# Substitutions in a minibinder against chemosensory protein A 7a

The target, chemosensory protein A 7a from Drosophilinae: MGPITLLLSILLVHSCRAEKPYSVELNTFTMDDTIENQENWVDWGTLSMKKVSRNQFVVSGDFEFKLNMADEQKIVLMVYVYDSNANQRGSMVMAVKKPFCQFIKEDEDSYPSIQKASNLPDQDTCPFPKGKYTIDNYELETNFLPDNAPKGDYLLQLSLLDREVPVAGLVATVTLT

The starting binder, 73 residues long: ELSEQEIYYLILDKIPDEPLSHEEFLENFKELYEEMKESGASEEELKQFEKLYEDNKKNGPKYFKPWEEKFKQ

The two are predicted to dock like this:
């Protein structure tokens, strides 16, 4: 393998890490208003997400877990096709339900980077301590999105369950173009 | 007639700890329909659910496959 062939191989590897074949627009990011009394479990505080450029979103702010989180709690992520004309969710296209600590421990896409921009505990910490947490300008990575997802509108619903009962949640709508 | 929260609880009960194939997901969708019916869902709610089911059966492989591949373990 000559020097030119080695150089081309390196360039091809970097190209394979390149961006998604679509742009992502964050349209809305809110508390799940179908869940009452969320403040008994999570105070969402000042947590917000802002677009800073095309395909670049920054998460910043404070939130508070009012209780320790352990595997008695579960995280559910649901993804729906979204009908923006009717403001209604369509067909569910994905759902994942995992124990709280397991969800975090197995997150290779986001948690390591979020931890570096925050005071969040080490990824294998369980129980996850109650308390206030601060995220400082975490640039949201889109690694969790599939490369070949059809373009269009989606609704993502993240729920915290305590013993199968929803106690807190977030909802976002996005457009893949 | 079911409240929005009651429907949400029924949906949550059908989400397994492991990813499903599209065929398995459709079967869970059928089971959820019967549970909604037994739990007092209105005729309009059941009709909406049937429309979502047919939509998913017809168009679901296009949408479900990419997300399944991303999140399968």
């Amino acid at each position: 393998m000559g020097p030119i062939t080695l150089l081309l191989s390196i360039l091809l590897v970097h190209s394979c890490r390149a961006e998604k074949p679509y742009s992502v627009e964050l349209n809305t990011f809110t508390m799940d208003d179908t869940i009452e009394n969320q403040e008994n479990w999570v105070d969402w505080g000042t947590l917000s997400m802002k677009k800073v450029s095309r395909n670049q979103f920054v998460v910043s702010g404070d939130f508070e877990f009012k209780l320790n989180m352990a595997d008695e709690q579960k995280i559910v992520l649901m993804v729906y096709v979204y009908d923006s004309n009717a403001n209604q969710r369509g067909s569910m296209v994905m759902a994942v339900k995992k124990p709280f600590c397991q969800f975090i421990k197995e997150d290779e896409d986001s948690y390591p980077s979020i931890q570096k921009a925050s005071n969040l505990p080490d990824q294998d910490t369980c129980p996850f301590p109650k308390g206030k947490y601060t995220i400082d300008n975490y640039e949201l990575e889109t690694n969790f999105l599939p490369d070949n997802a059809p373009k269009g509108d989606y609704l993502l619903q993240l729920s915290l369950l305590d013993r199968e009962v929803p106690v807190a949640g977030l909802v976002a709508t996005v457009t893949l173009t | 007639e079911l409240s929005e929260q009651e429907i949400y609880y029924l949906i949550l009960d059908k989400i397994p700890d492991e990813p499903l194939s599209h065929e398995e997901f459709l079967e869970n969708f059928k089971e959820l329909y019967e549970e909604m019916k037994e739990s007092g869902a209105s005729e309009e709610e059941l009709k909406q659910f049937e429309k979502l089911y047919e939509d998913n059966k017809k168009n679901g492989p296009k949408y479900f496959k990419p997300w399944e591949e991303k999140f399968k373990q």

The site comprised target strands bearing hydrophobic residues such as M78, Y80 and V93, the basic residues R89 and K97, and loop residues including M92 and much of the stretch from N143 to P150. All structures and outcomes here were computed, not measured. The starting design could not be placed on the target with confidence. Below, residues belong to the binder unless identified as the target's.

## 1. D55M and F64M

Two helix 3 residues, neither with assignable contacts, became methionine. Predicted affinity was far higher, and this variant became the best design so far. It adopted a defined pose, with M55 against target G90 and S91 and M64 against target M92 and V93. Flexible, nonpolar side chains probably suited this uncharged patch, although their separate contributions were unresolved.

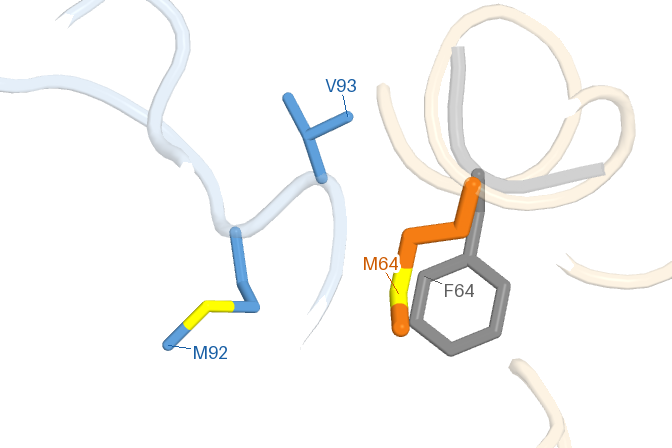
F64M beside target M92 and V93, with the old side chain in gray, the new one in orange and target residues in blue. Here and below, any dashes link polar atoms that lie close in one sampled model; the description keeps to bonds found in a majority of the models.

## 2. M64F and E69H

M64, which lay against target M92 and V93, reverted to phenylalanine, while E69, which grazed target N148, became histidine. Predicted affinity was much lower, and no reliable pose remained. A rigid ring may have fitted poorly where methionine could bend, but E69H could also have contributed.

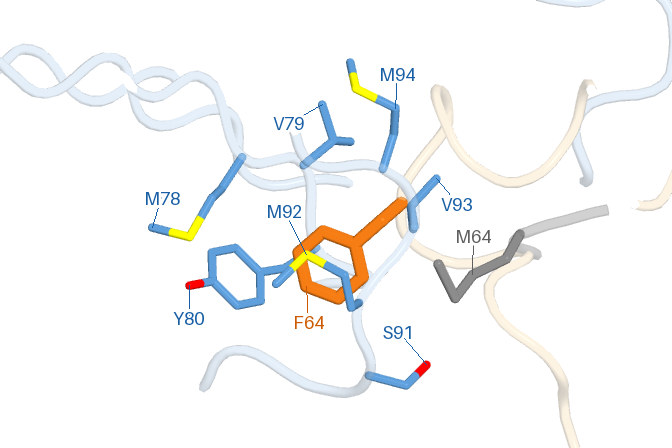
M64F overlaid on the earlier pose, near target Y80, M92 and V93.

## 3. L12F and F71I

L12 in helix 1 rested on target M78 and A95, whereas loop residue F71 had no persistent contact. Replacing both gave far lower predicted affinity and an uncertain placement. Crowding of the target strands by the larger F12 was one possible cause.

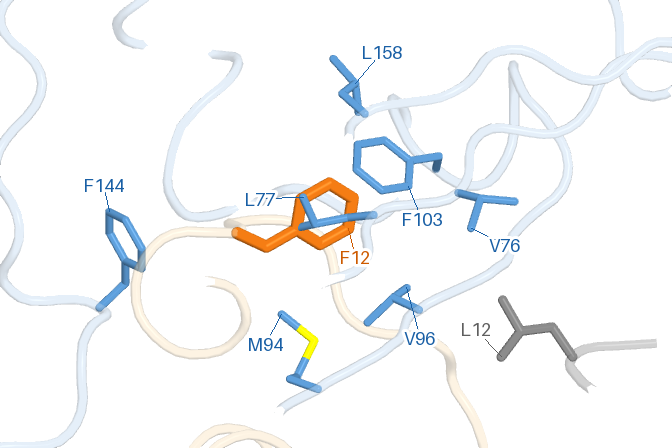
L12F overlaid on the earlier pose, with target V76, M94 and V96.

## 4. D13K and Y63W

D13 in helix 1 formed a salt bridge with target K97, close to the like-charged target E164. Y63 in helix 3 nestled against target V81, P150 and Y154. With both substituted, predicted affinity was far lower and the pose was unresolved. Lysine may have repelled target K97, and tryptophan may have been too bulky for the tyrosine's niche.

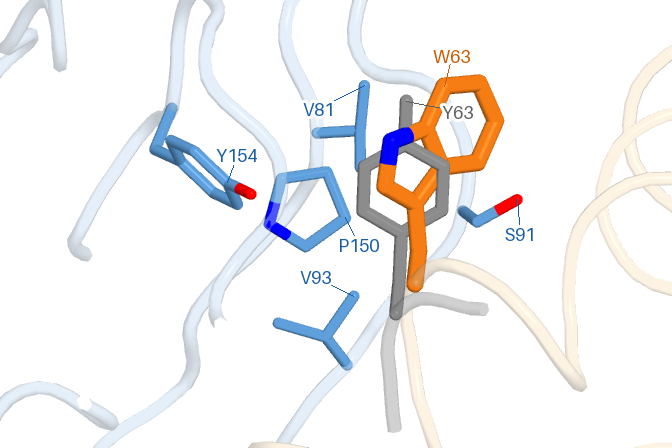
Y63W with target V81, P150 and Y154.

## 5. Y9L, M55D and M64F

Y9 in helix 1 contacted target M78 and P166 and hydrogen-bonded to target Q157 and S159. It became leucine, while the two methionines covering target G90 to V93 reverted to their starting identities. Predicted affinity was much lower, with no dependable pose. Undoing the first variant was probably explanation enough, leaving the effect of Y9L unknown.

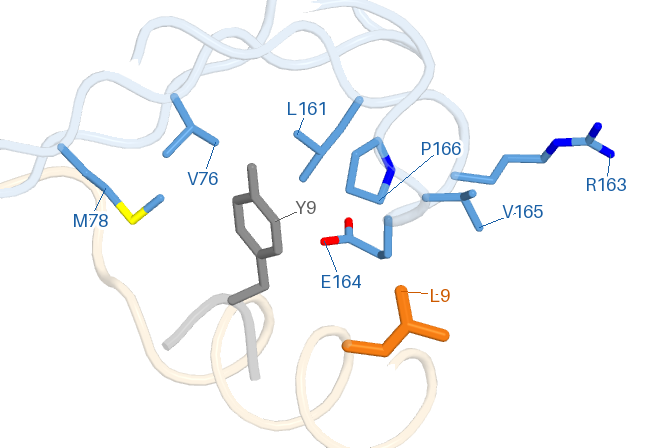
Y9L overlaid on the earlier pose, near target V76, M78, L161 and P166.

## 6. Y63F and E69R

Y63, seated against target V81, P150 and Y154, lost its hydroxyl, and E69, at the edge of target N148, reversed its charge. The variant had far lower predicted affinity and could not be positioned reliably. Either change could have mattered, although the earlier contacts showed no hydrogen bond for that hydroxyl.

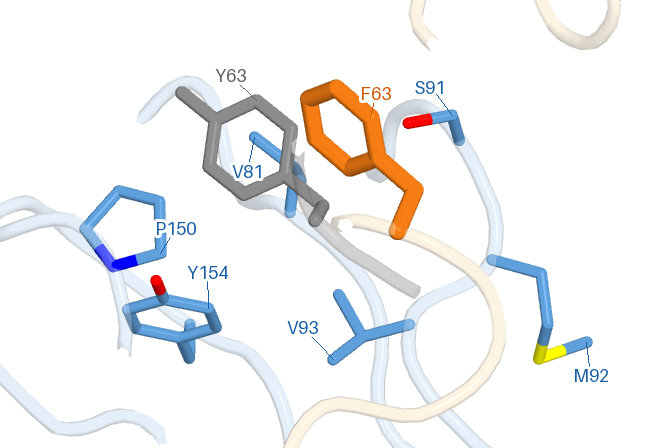
Y63F overlaid on the earlier pose, with target V81, P150 and Y154.

## 7. D17S, P19L, L20T and F71Y

Four loop residues changed. D17 lay against target K98, P19 against target V96, and L20 brushed target A95; F71 had no lasting partner. Predicted affinity was higher, and all four substitutions were carried forward.

S17 kept the contact with target K98, and S17 and L19 formed backbone-to-backbone hydrogen bonds with target K97 and A95, respectively. Y71 rested on target F144 and hydrogen-bonded to its backbone, while T20 made no steady contact. E18, P66 and K70 gained packing against target V96, A149 and L145, respectively. Replacing proline frees a backbone NH and tyrosine adds a hydroxyl, so both plausibly helped.

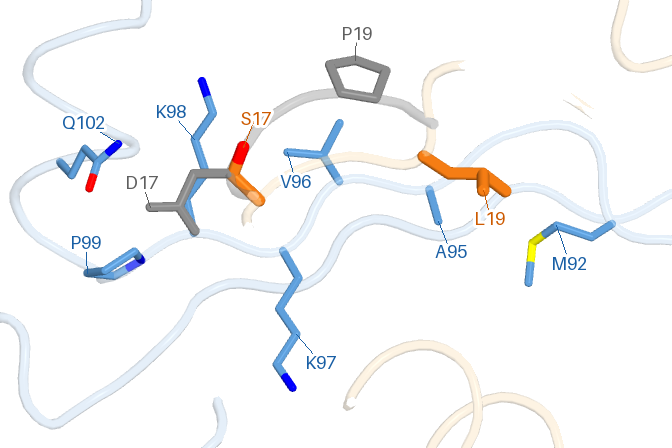
D17S and P19L alongside target A95, V96, K97 and K98.

## 8. Q5I, Y8A, L12I and L19F

In helix 1, Q5 hydrogen-bonded to target R89, Y8 covered target Y80 and M92, and L12 met target M78 and A95. L19 paired with the backbone of target A95. Substituting all four left predicted affinity far lower.

I5 only packed against target R89, A8 scarcely reached the target, and I12 added target V76. F19 lay on target M94 without the backbone bond, and E18 lost its packing on target V96. Lost hydrogen bonds and aromatic surface probably outweighed the new contacts.

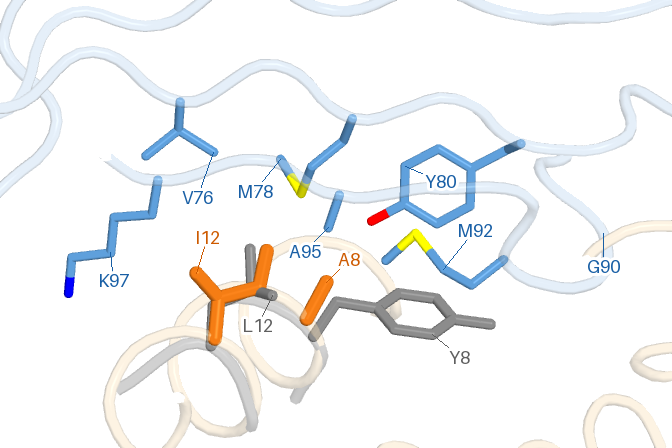
L12I and Y8A with target V76, M78, Y80, M92 and A95.

## 9. Q5N and Q48L

Q5, hydrogen-bonded to target R89, was shortened, and Q48, a helix 3 residue without a steady target contact, became leucine. Predicted affinity was higher, making this the best design so far. N5 kept the hydrogen bond, E4 gained a salt bridge to target R89, and L48 stayed off the interface. The shorter amide may have let E4 approach the arginine, or leucine may have stabilized its helix.

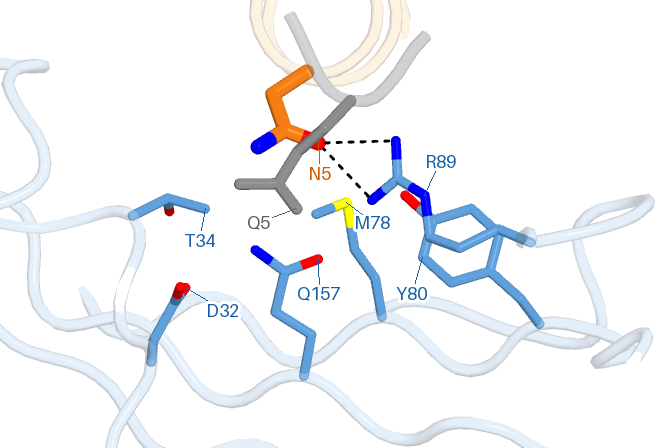
Q5N near target T34, Y80 and R89.

## 10. N5Q, L19F, K62Q and P66R

N5 hydrogen-bonded to target R89, and L19 both touched target A95 and bonded to its backbone. In helix 3, K62 lay on target P150 and P66 on target P146, N148 and A149. After the four substitutions, predicted affinity was much lower and the binder had no clear placement. Exchanging compact proline for long, charged arginine may have disturbed the fit to the target loop, though no substitution was isolated.

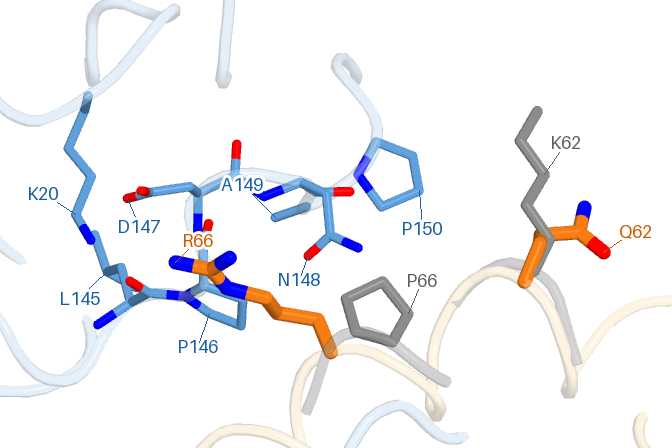
P66R and K62Q overlaid on the earlier pose, beside target P146, N148, A149 and P150.

## 11. E4W, N5M, L19N and M55R

This variant replaced both polar partners of target R89, the leucine at target A95 and the methionine on target G90 and S91. Predicted affinity was far lower, and no trustworthy pose emerged. Removing the salt bridge while introducing a positive charge near target R89 was a plausible cause.

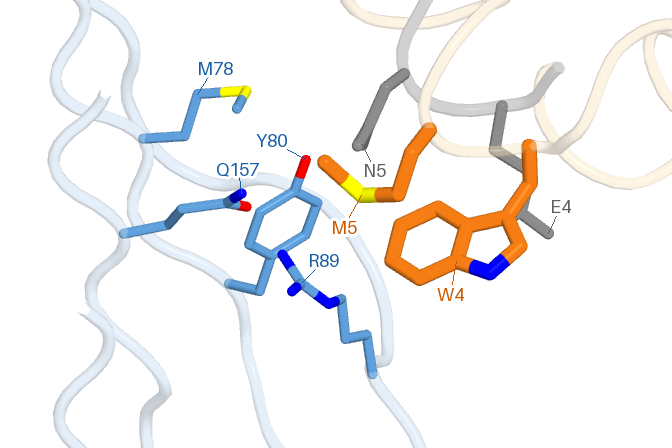
N5M and E4W with target M78, Y80, R89 and Q157.

## 12. Y8F and E69N

Y8 lay against target Y80 and M92, and E69 by now hydrogen-bonded to target N148. Changing both gave lower predicted affinity. F8 retained only target Y80, and N69 had no stable contact. L19 gained target M94, but the backbone bonds of S17 and L19 disappeared, as did E18's packing on target V96. These distant losses suggested that the binder had shifted.

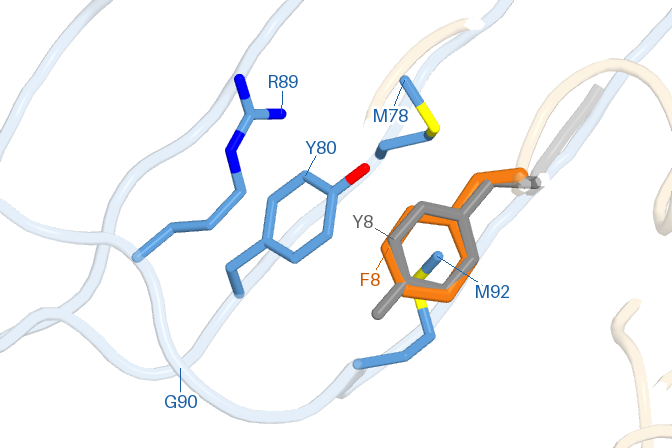
Y8F with target M78, Y80 and M92.

## 13. L10K, I15V and S17D

Neither L10 in helix 1 nor I15 in the following loop contacted the target steadily. S17 bonded to the backbone of target K97 and touched target K98. Predicted affinity was higher with the three substitutions, and they were kept.

K10 and V15 remained off the interface, while D17 lost the serine's contacts and sat near the like-charged target E106. These local changes did not explain the gain. Y9, however, acquired a backbone hydrogen bond with target K97 and packing against target L161, so helix 1 may have settled more favorably.

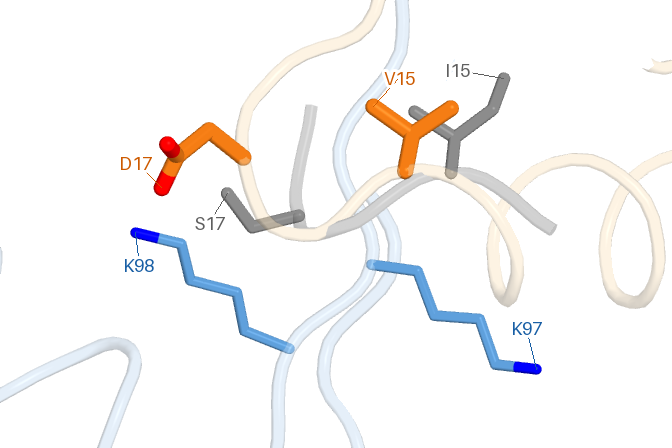
S17D and I15V with target K97 and K98.

## 14. Y9F and K70Y

Y9 contacted target V76, M78 and L161 and bonded to target K97. K70 in helix 3 lay along target F144, L145 and P146 and bonded to the backbone of target N143, near the like-charged target K20. Predicted affinity was essentially unchanged, and the variant was not adopted.

F9 touched target V76, M78 and P166 without the hydrogen bond. Y70 kept the lysine's contacts except target F144 and hydrogen-bonded to target K20. D17 gained a backbone bond to target K97, while K62, Y63 and P66 each lost some packing. Gains and losses may have cancelled.

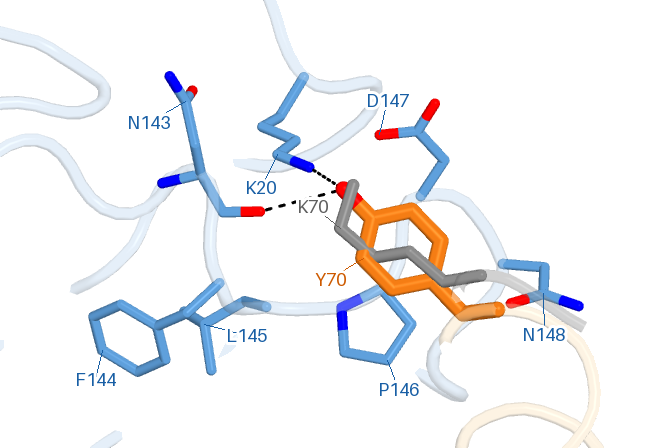
K70Y with target K20, N143, F144, L145 and P146.

## 15. D17L and L19R

D17, near target E106, became leucine, and L19, paired with the backbone of target A95, became arginine. Predicted affinity was lower. L17 lay against target M92, M94 and A95, but R19 had no persistent contact. The loop apparently rearranged, and its new hydrophobic packing may not have repaid the lost backbone bond.

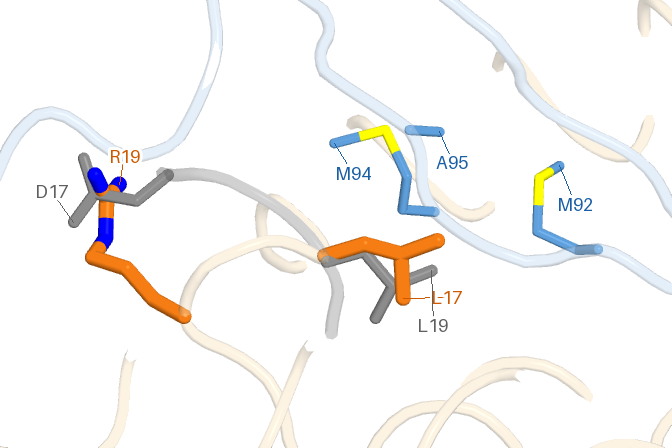
D17L and L19R with target M92, M94 and A95, the earlier binder overlaid on the new pose.

## 16. D13A, E18K and F25L

D13 formed a salt bridge with target K97, E18 rested on target V96, and F25 in helix 2 touched target M92. Replacing them left predicted affinity about the same, so variant 13 remained the best design so far.

A13 only grazed target K97 and E164, while K18 and L25 preserved their predecessors' packing. Helix 1 traded contacts, with Y9 bonding to target Q157 instead of target K97. Relief of repulsion from target E164 may have offset the lost salt bridge.

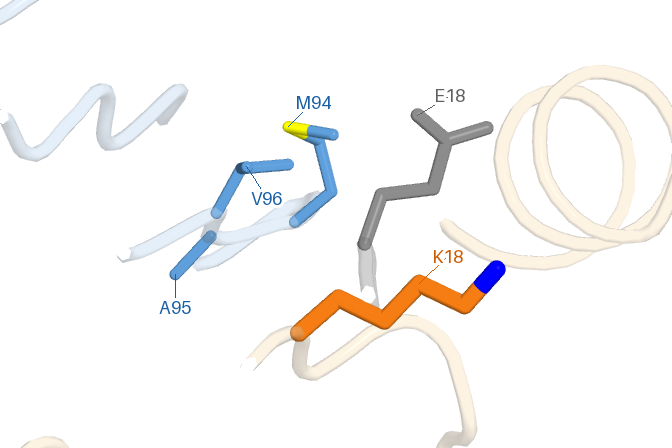
E18K with target M94, A95 and V96.

## 17. L12F and Y63F

L12, against target M78, A95 and K97, and Y63, against target V81, P150 and Y154, both became phenylalanine. Predicted affinity was far lower. F12 exchanged target K97 for target M92, F63 kept the same partners, and Y9's hydrogen bond moved from target K97 to target S159. These modest shifts did not explain so large a drop, but it agreed with variants 3 and 6, each of which shared one substitution.

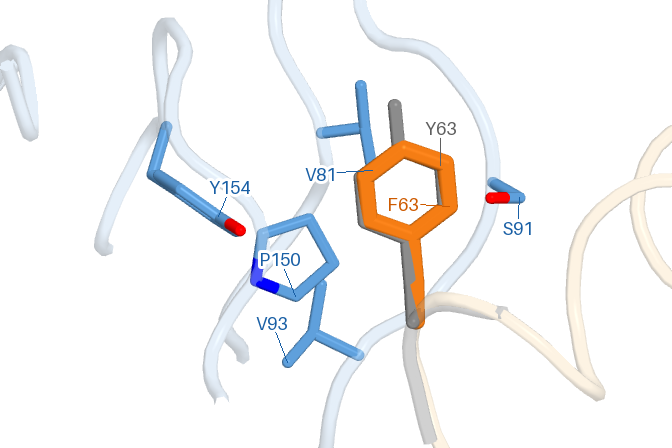
Y63F with target V81, P150 and Y154.

## 18. I11V, D13A and E18K

I11 in helix 1, which had no steady target contact, was shortened, and D13 and E18, the partners of target K97 and V96, were replaced again. Predicted affinity was much lower. V11 stayed off the interface, and A13 and K18 only skimmed the target. Y9 and L12 lost contact with target K97, although N5 and Y9 found new hydrogen bonds. Because variant 16 tolerated D13A and E18K, the difference probably arose from adding I11V or omitting F25L, perhaps through the binder's internal packing.

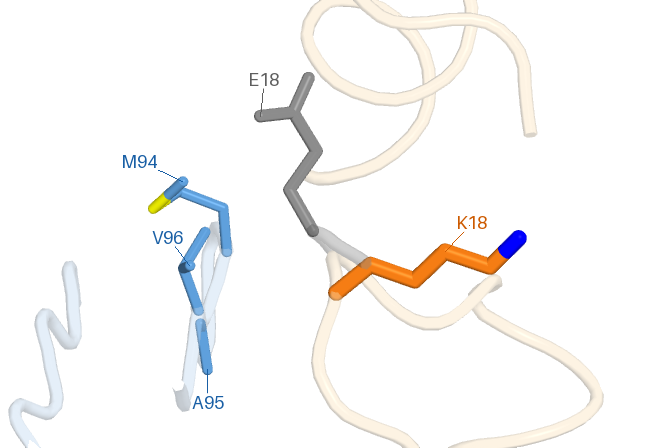
E18K beside target M94, A95 and V96.

## The final design and what the target favors

Variant 13 was the best overall, with far higher predicted affinity than the start and a confidently modelled interface. It carried Q5N, L10K, I15V, P19L, L20T, Q48L, D55M, F64M and F71Y.

Its sequence: ELSENEIYYKILDKVPDELTSHEEFLENFKELYEEMKESGASEEELKLFEKLYEMNKKNGPKYMKPWEEKYKQ

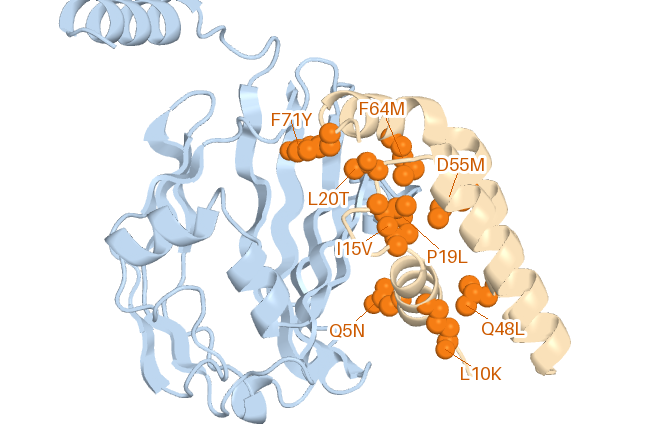
The final complex, with the target in pale blue, the binder in pale orange and side chains that differ from the start as orange spheres.

The predictions favored a hydrophobic center: flexible methionines at 55 and 64 over target G90 to V93, and aromatic residues at 8 and 9 with leucine at 12 around target M78. Y63, P66 and W67 extended this surface toward the target loop from L145 to P150. Around it, they favored polar anchors: an acid at 4 and a short amide at 5 for target R89, leucine at 19 with its backbone paired to target A95, and hydrogen-bonding side chains at 69, 70 and 71 for target N148, N143 and F144.

The predictions argued against combinations that put phenylalanine at 12, 19 or 64, placed a charge at 55, or replaced Y8, Y63 or E69. Positions 9, 13, 18, 25 and 70 tolerated change in certain combinations, and extra hydrophobic contacts did not reliably compensate for lost hydrogen bonds. Because every variant changed several residues, these preferences apply most securely to the combinations tested.